Student: What is the target, and where is the site?

Tutor: It is the flagellar protein FliT from Pantoea, possibly just one domain of it. The site is a largely helical surface, with some loops and the chain's N-terminal end.

Student: The target sequence is: MHSQQVSINVYALAIRKLAAAHQTGEDLSDVKHQVDAVIQAMKEEMAVDKMVQIEMWGELLTILDSCSRNTAHPSWITVINHARYRVKSRKNTAVQYYRQISA

The starting binder, an antibody Fv, is: VH: QVQLQQWGAGLLKPSETLSLTCGVYGEQYGIPLWSWVRQPPGKRLEWIGEILRPNLFLYHPSLKSRVTISLDMSKNQFSLNLTSVTAADTAVYFCARRDFDLFALSGPWGQGTLVTVSS VL: DIQMTQSPSFVSASVGDRVTITCRASQGFPLDWAWYQQKPGKAPKLVIYAAQNHDSGVPSRFSGSGSGTEFTLTISSLQPEDFATYYCQHYLFFDSFGQGTKLEIK

Co-folded model of the target and the binder:
């Protein structure tokens, strides 16, 4: 039977909209809190398998890397880079945990 | 074929809470996004917010202090609550489906509900 | 704030005419545009998404194009059923819709 599929594009869309919100004048601190909440929601929806989690974080990071290269607006880039930093941190934590339990 | 039907009270006094419900009927594939949009009479469409996941909601910044969207998965329904209404909230309110890979309100849309806030 | 503006606000045209409606954003973004048709008393209907893709069942006389901050909807040969108000939308903006263009036949 098919398991529930988590759509990485849903979280990427939310982060892109929040980056656009800051570009249009929304407060950076409020936007960063909302980005962090989006990333936390993704964490809570993830599969238990750590390798799957690492792959999902990696896919989101690939999308966000593309977003940072495809715009020149500093306000957008600031939010995307905040998101990239947080996602990298989540991925690294998952990698470290995976290495601890796979020996 | 998916269909949306919406219902709720259409006449409100200032300071009351707008409450609308959208029912989802028919066969559904994947996990689409459920959105609320409004249209003041004779004016442009305004996006209100949407459900991206059972635990993730996104709201228009100008409305986020007054708006709540909720999901009842057991009934296949989602709802819009907008508190402290004023005449500026008078509009036709629509629920709509968005497929995540289209990034557009692909539909279906609900039939629309005119909500009038008396002055 | 991002300003989404459509031009013209109103078009009066004859059956068979070519009609072009333009939507502009005050800031540049990737192509995440859609066009909707709305008839009186009805919900909007998606006609073009991702700048140039047709939604299912949309006649081939509808086409979309654009880049940067400007996006267009063209109806190559206007039909009586095309009378409606047309809205653009950019998916990334919270103030995502243009103000509309009312298209009247004649």
């Amino acid at each position: 039977m098919h398991s529930q599929q988590v759509s990485i594009n849903v979280y990427a869309l939310a982060i892109r909209k929040l980056a656009a919100a800051h570009q249009t004048g929304e407060d950076l601190s409020d936007v960063k809190h909302q980005v962090d909440a989006v990333i936390q929601a993704m964490k809570e929806e993830m599969a238990v398998d750590k390798m799957v989690q690492i792959e999902m974080w990696g896919e989101l990071l690939t999308i966000l890397d593309s977003c940072s290269r495809n715009t020149a607006h500093p306000s957008w880039i600031t939010v995307i880079n905040h998101a990239r930093y947080r996602v990298k941190s989540r991925k690294n934590t998952a990698v470290q945990y995976y290495r601890q339990i796979s020996a | 074929q998916v269909q949306l039907q919406q219902w709720g009270a259409g006449l409100l006094k200032p300071s009351e809470t707008l409450s609308l419900t959208c029912g989802v009927y028919g066969e559904q594939y994947g996990i689409p996004l459920w959105s609320w949009v409004r249209q003041p009479p004779g004016k442009r469409l305004e996006w209100i917010g949407e459900i991206l996941r059972p635990n993730l909601f996104l709201y228009h910044p100008s409305l986020k202090s007054r708006v709540t969207i909720s999901l009842d998965m057991s009934k296949n329904q989602f709802s819009l609550n907008l508190t402290s209404v004023t005449a500026a909230d008078t509009a036709v309110y629509f629920c709509a489906r968005r497929d995540f890979d289209l990034f557009a309100l692909s539909g279906p849309w609900g039939q629309g509900t005119l909500v009038t806030v008396s002055s | 704030d991002i300003q989404m503006t459509q031009s013209p606000s109103f078009v009066s045209a004859s059956v068979g005419d070519r009609v072009t409606i333009t939507c502009r954003a005050s800031q540049g973004f990737p192509l995440d545009w859609a066009w909707y048709q709305q008839k009186p008393g009805k919900a909007p209907k998606l006609v073009i998404y991702a700048a140039q893709n047709h939604d299912s069942g949309v006649p081939s006389r509808f086409s979309g194009s654009g880049s940067g901050t400007e996006f267009t909807l063209t109806i190559s040969s206007l039909q009586p059923e095309d009378f409606a108000t047309y809205y653009c939308q950019h998916y990334l903006f919270f103030d995502s819709f243009g103000q509309g263009t009312k298209l009247e036949i004649k």

Tutor: Numbering runs sequentially along each chain, with no antibody scheme. Residues marked heavy or light are the binder's, and the rest are the target's. All structures and binding effects here are computed, not measured in a laboratory.

Student: The starting design is our template. Heavy Asn55, in CDR-H2, hydrogen-bonds to Glu44. What does heavy N55R do to predicted affinity?

Tutor: Nothing meaningful, so the template stays. Heavy Arg55 forms a salt bridge with Glu44. At an exposed site, the cost of shedding water may cancel the extra attraction.

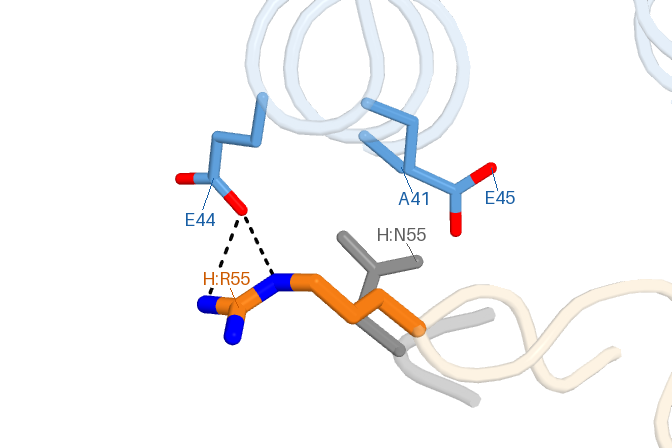
Heavy N55R near Ala41, Glu44 and Glu45, with the old side chain gray, the new one orange and target residues blue. Only one of the repeated predictions is pictured each time, with dashes for its possible hydrogen bonds; the text counts only contacts that most of the models share.

Student: Heavy N55G removes that same hydrogen-bonding side chain. Does the variant lose or gain predicted affinity?

Tutor: It loses a great deal, and no reliable pose emerges. Since asparagine and arginine both serve, the position probably needs a polar partner for the acidic patch, or else glycine loosens the loop too much.

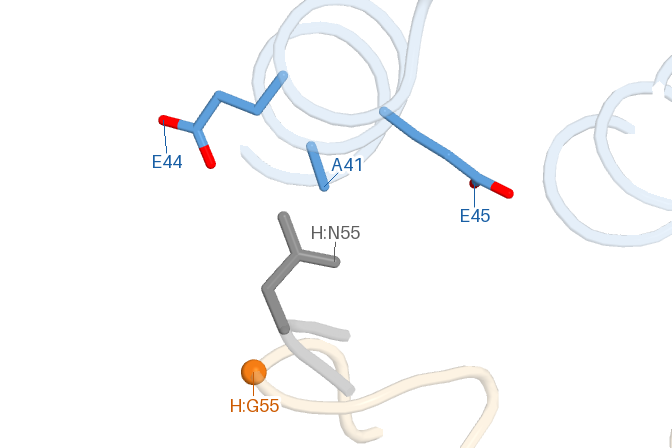
Heavy N55G with Ala41, Glu44 and Glu45.

Student: Heavy Ile31, in CDR-H1, only grazes Gln5. Tell me if heavy I31N compromises modelled binding.

Tutor: It doesn't; it strengthens it, and this variant becomes the template. Heavy Asn31 rests against Val6, and heavy Asn55 now reaches Ala41. Heavy Arg98 moves away from the like-charged Lys17, though heavy Trp47 also loses that lysine. A polar residue may suit this edge better than a mostly unburied isoleucine.

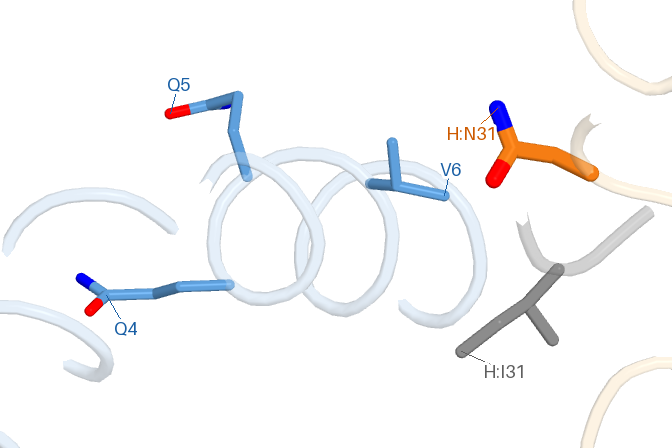
Heavy I31N with Gln4, Gln5 and Val6.

Student: Heavy Leu52, in CDR-H2, packs against Val10 and Ala14. What does heavy L52F do to predicted affinity?

Tutor: It lowers it, so we keep the template. The ring touches the same two residues, while heavy Arg53 loses Val10 and Tyr11, and light Tyr91 loses Leu13. In these surroundings, the added bulk seems to displace neighbours without reaching anything new itself.

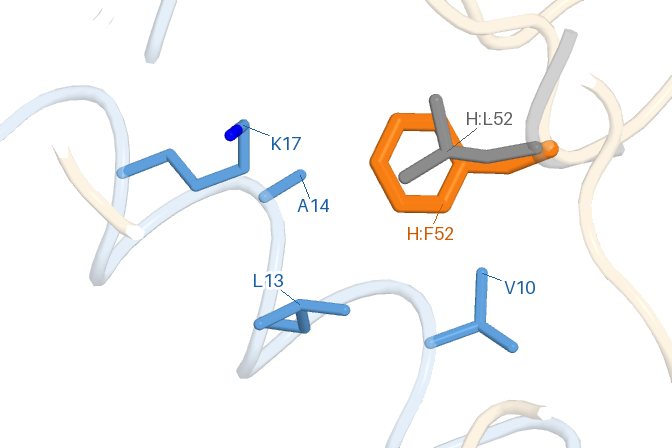
Heavy L52F with Val10, Leu13, Ala14 and Lys17.

Student: Light Leu92, in CDR-L3, lies against Arg16, Lys17 and Trp76. Does light L92Y lose or gain affinity in the model?

Tutor: It loses heavily, and the complex cannot be placed with confidence. Leucine fits between a tryptophan and the greasy stems of two basic residues, where a longer, rigid tyrosine probably lacks room.

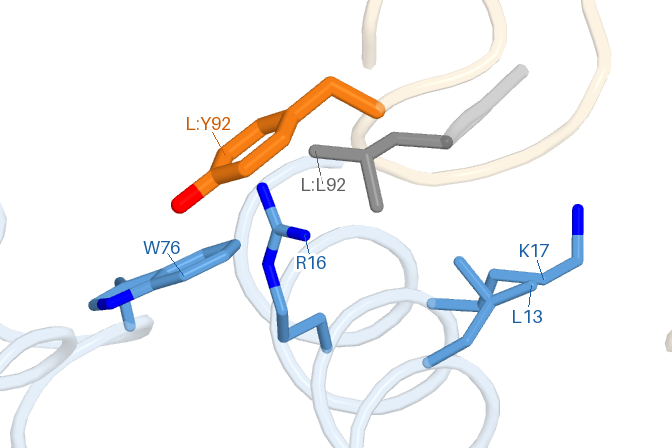
Light L92Y, laid onto the earlier design's pose, with Leu13, Arg16, Lys17 and Trp76.

Student: Heavy Leu52 touches Val10 and Ala14, and light Phe94, in CDR-L3, touches Lys17 and Ala21. Tell me if heavy L52F + light F94Y compromises predicted binding.

Tutor: Yes, severely, leaving no dependable pose. Heavy L52F alone costs less, which suggests the tyrosine adds harm, at least in this pairing. Its hydroxyl may be hard to accommodate against a small, nonpolar alanine.

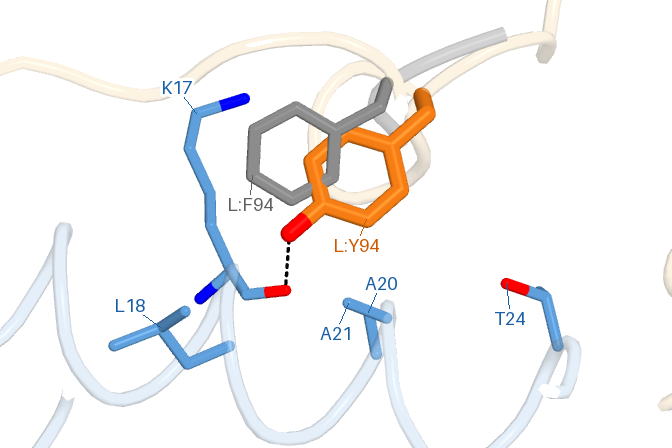
Light F94Y with Lys17, Leu18, Ala20, Ala21 and Thr24.

Student: Heavy Leu58, in CDR-H2, contacts Ala14 and Lys17, and light Phe94 still covers Lys17 and Ala21. What does heavy L58I + light F94S do to computed affinity?

Tutor: It lowers it sharply, and the pose becomes uncertain. Serine gives up the ring's nonpolar surface, while isoleucine branches closer to the backbone than leucine. Either could spoil the packing around Lys17, and this pair cannot separate them.

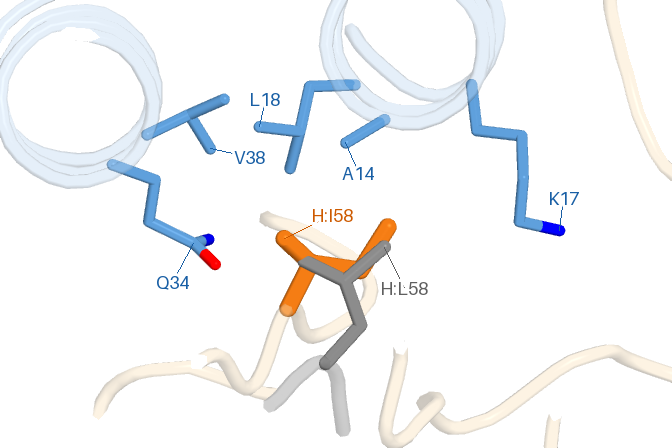
Heavy L58I with Ala14, Lys17, Leu18, Gln34 and Val38.

Student: Heavy Leu56, in CDR-H2, sits against Tyr11 and Val38. Light Tyr91, in CDR-L3, touches Leu13, hydrogen-bonds to Arg16 and makes a backbone hydrogen bond with Lys17. Does heavy L56G + light Y91A lose or gain predicted affinity?

Tutor: It loses a lot, with no trustworthy pose. Both edits strip away side chains that contact the target, a plausible cause, though their shares are unknown.

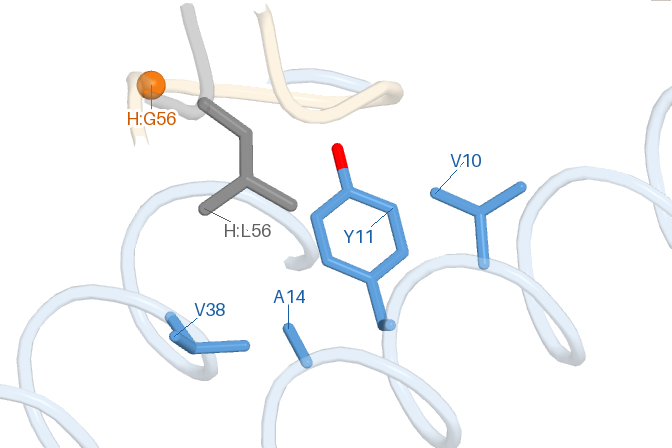
Heavy L56G, laid onto the earlier design's pose, with Val10, Tyr11, Ala14 and Val38.

Student: Heavy Asp99, in CDR-H3, has no lasting contact with the target. Tell me if heavy D99G compromises modelled binding.

Tutor: Yes, badly. Glycine makes no steady contact either, but next door heavy Phe100 lets go of Asn9 and Val10, and heavy Arg98 returns near Lys17. The aspartate may hold the loop in shape, something target contacts alone cannot establish.

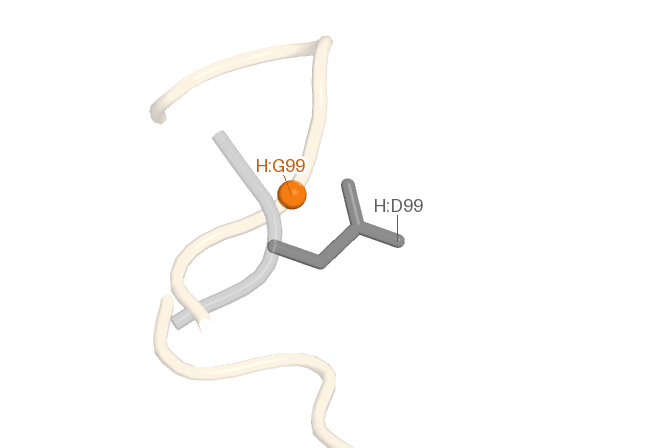
Heavy D99G, with no target residue close enough to draw.

Student: Heavy Phe100, in CDR-H3, packs against Asn9, Val10 and Leu13, and heavy Leu52 against Val10 and Ala14. What does heavy L52F + heavy F100A do to predicted affinity?

Tutor: It raises it, and both edits enter the template. Heavy Phe52 now spans Val10, Leu13, Ala14 and Lys17. Heavy Ala100 keeps only Val10, which heavy Leu33 also reaches. Since heavy L52F alone is unfavorable, removing one ring probably makes room for the other. Without heavy F100A on its own, though, we cannot divide the credit.

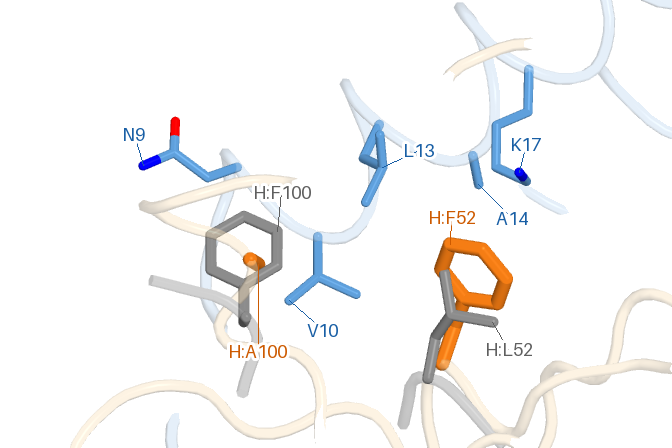
Heavy L52F + heavy F100A with Asn9, Val10, Leu13, Ala14 and Lys17.

Student: Heavy Pro54, in CDR-H2, just brushes Glu45. Does heavy P54I lose or gain computed affinity?

Tutor: It loses affinity, so the proline stays. Isoleucine finds no steady contact and the other contacts hold, so they explain little. Proline may help by stiffening the turn.

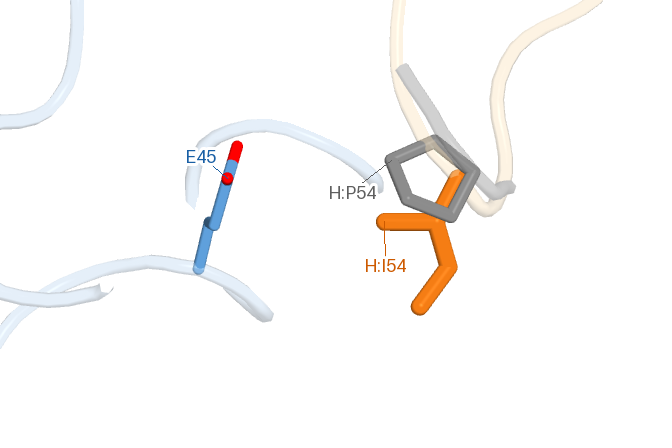
Heavy P54I with Glu45.

Student: Heavy Gly30, in CDR-H1, has no steady contact, while light Phe29, in CDR-L1, touches Gln23, Thr71 and Trp76. Tell me if heavy G30I + light F29Y compromises predicted binding.

Tutor: Yes, it weakens it. Light Tyr29 hydrogen-bonds to Gln23 and packs against Asn70 and Trp76, while heavy Ile30 gains no foothold. The new bond may not repay burying a hydroxyl, or the heavy loop may need glycine's flexibility. Neither edit is isolated.

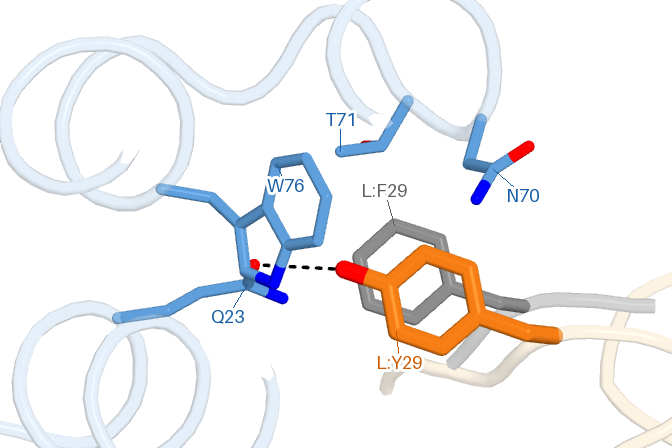
Light F29Y with Gln23, Asn70, Thr71 and Trp76.

Student: Heavy Leu33, in CDR-H1, touches Val10 in the template. What does heavy L33V do to modelled affinity?

Tutor: It lowers it. Valine appears too short to reach Val10, and heavy Arg53 loses Tyr11. A new salt bridge between heavy Glu50 and Lys17 does not make up the difference.

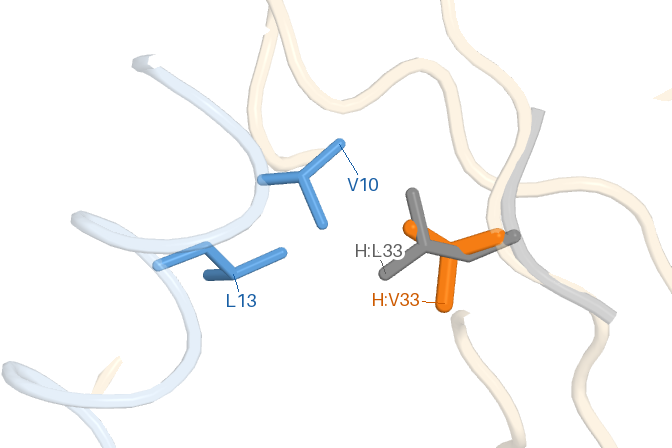
Heavy L33V with Val10 and Leu13.

Student: Light Phe29 still lies against Gln23, Thr71 and Trp76. Does light F29V lose or gain predicted affinity?

Tutor: Neither, and the template is unchanged. Valine keeps only Trp76, but the backbone of light Gly28 now hydrogen-bonds to Gln23, and light Leu92 regains Lys17. These adjustments may offset the lost surface, so a ring seems optional here.

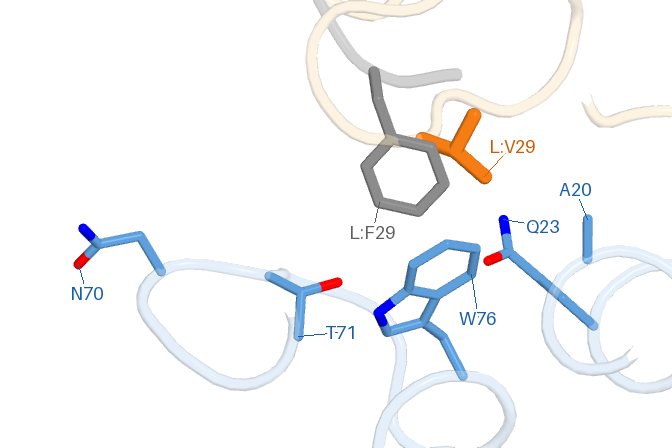
Light F29V with Ala20, Gln23, Asn70, Thr71 and Trp76.

Student: Heavy Arg53, in CDR-H2, forms a salt bridge with Glu45, hydrogen-bonds to the Gln5 backbone and packs against Val10, Tyr11 and Glu45. Tell me if heavy R53S compromises predicted binding.

Tutor: It doesn't; it strengthens it, giving a new template. Heavy Ser53 touches Val6 and hydrogen-bonds to Glu45. Heavy Asn55 trades its bond to Glu44 for a backbone hydrogen bond with Glu45, while heavy Gln28 and heavy Trp34 reach Met1 and His2. The smaller side chain probably lets the target's N-terminal end settle against the heavy chain while still satisfying the glutamate.

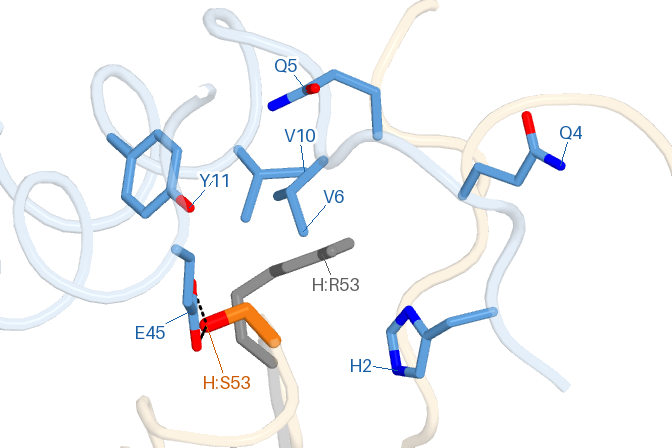
Heavy R53S with His2, Gln5, Val6, Val10, Tyr11 and Glu45.

Student: Which design is best overall?

Tutor: That one, carrying heavy I31N + L52F + R53S + F100A with the light chain unchanged. Its interface is modelled with confidence, and it is predicted to bind far better than the start.

Its sequence is: VH: QVQLQQWGAGLLKPSETLSLTCGVYGEQYGNPLWSWVRQPPGKRLEWIGEIFSPNLFLYHPSLKSRVTISLDMSKNQFSLNLTSVTAADTAVYFCARRDADLFALSGPWGQGTLVTVSS VL: DIQMTQSPSFVSASVGDRVTITCRASQGFPLDWAWYQQKPGKAPKLVIYAAQNHDSGVPSRFSGSGSGTEFTLTISSLQPEDFATYYCQHYLFFDSFGQGTKLEIK

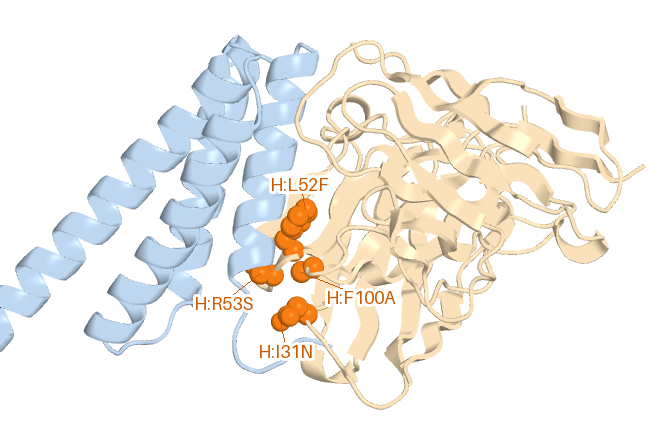
The final complex, with the target pale blue, the binder pale orange and side chains that differ from the start as orange spheres.

Student: So what does this target want from a binder?

Tutor: The predictions favor closely fitted nonpolar cover along the helix from Val10 to Ala21. Heavy Phe52 supplies it when paired with a small heavy Ala100, and heavy 33 does better as leucine than valine. Light Leu92 suits Arg16 and Trp76, with light Asp32 pairing with the arginine. Heavy Leu56, heavy Leu58, light Tyr91 and light Phe94 look worth keeping, though they are only changed in pairs. Beside Trp76, light 29 accepts phenylalanine or valine.

Near the N-terminal end and the two glutamates, the predictions favor compact polar residues, heavy Asn31 and heavy Ser53, plus a hydrogen-bond donor at heavy 55. They argue against glycine at heavy 55 or 99, isoleucine in place of heavy Pro54, tyrosine at light 92, and rings at both heavy 52 and 100. A salt bridge is no guarantee of a predicted gain here, where fit and loop shape appear to matter more.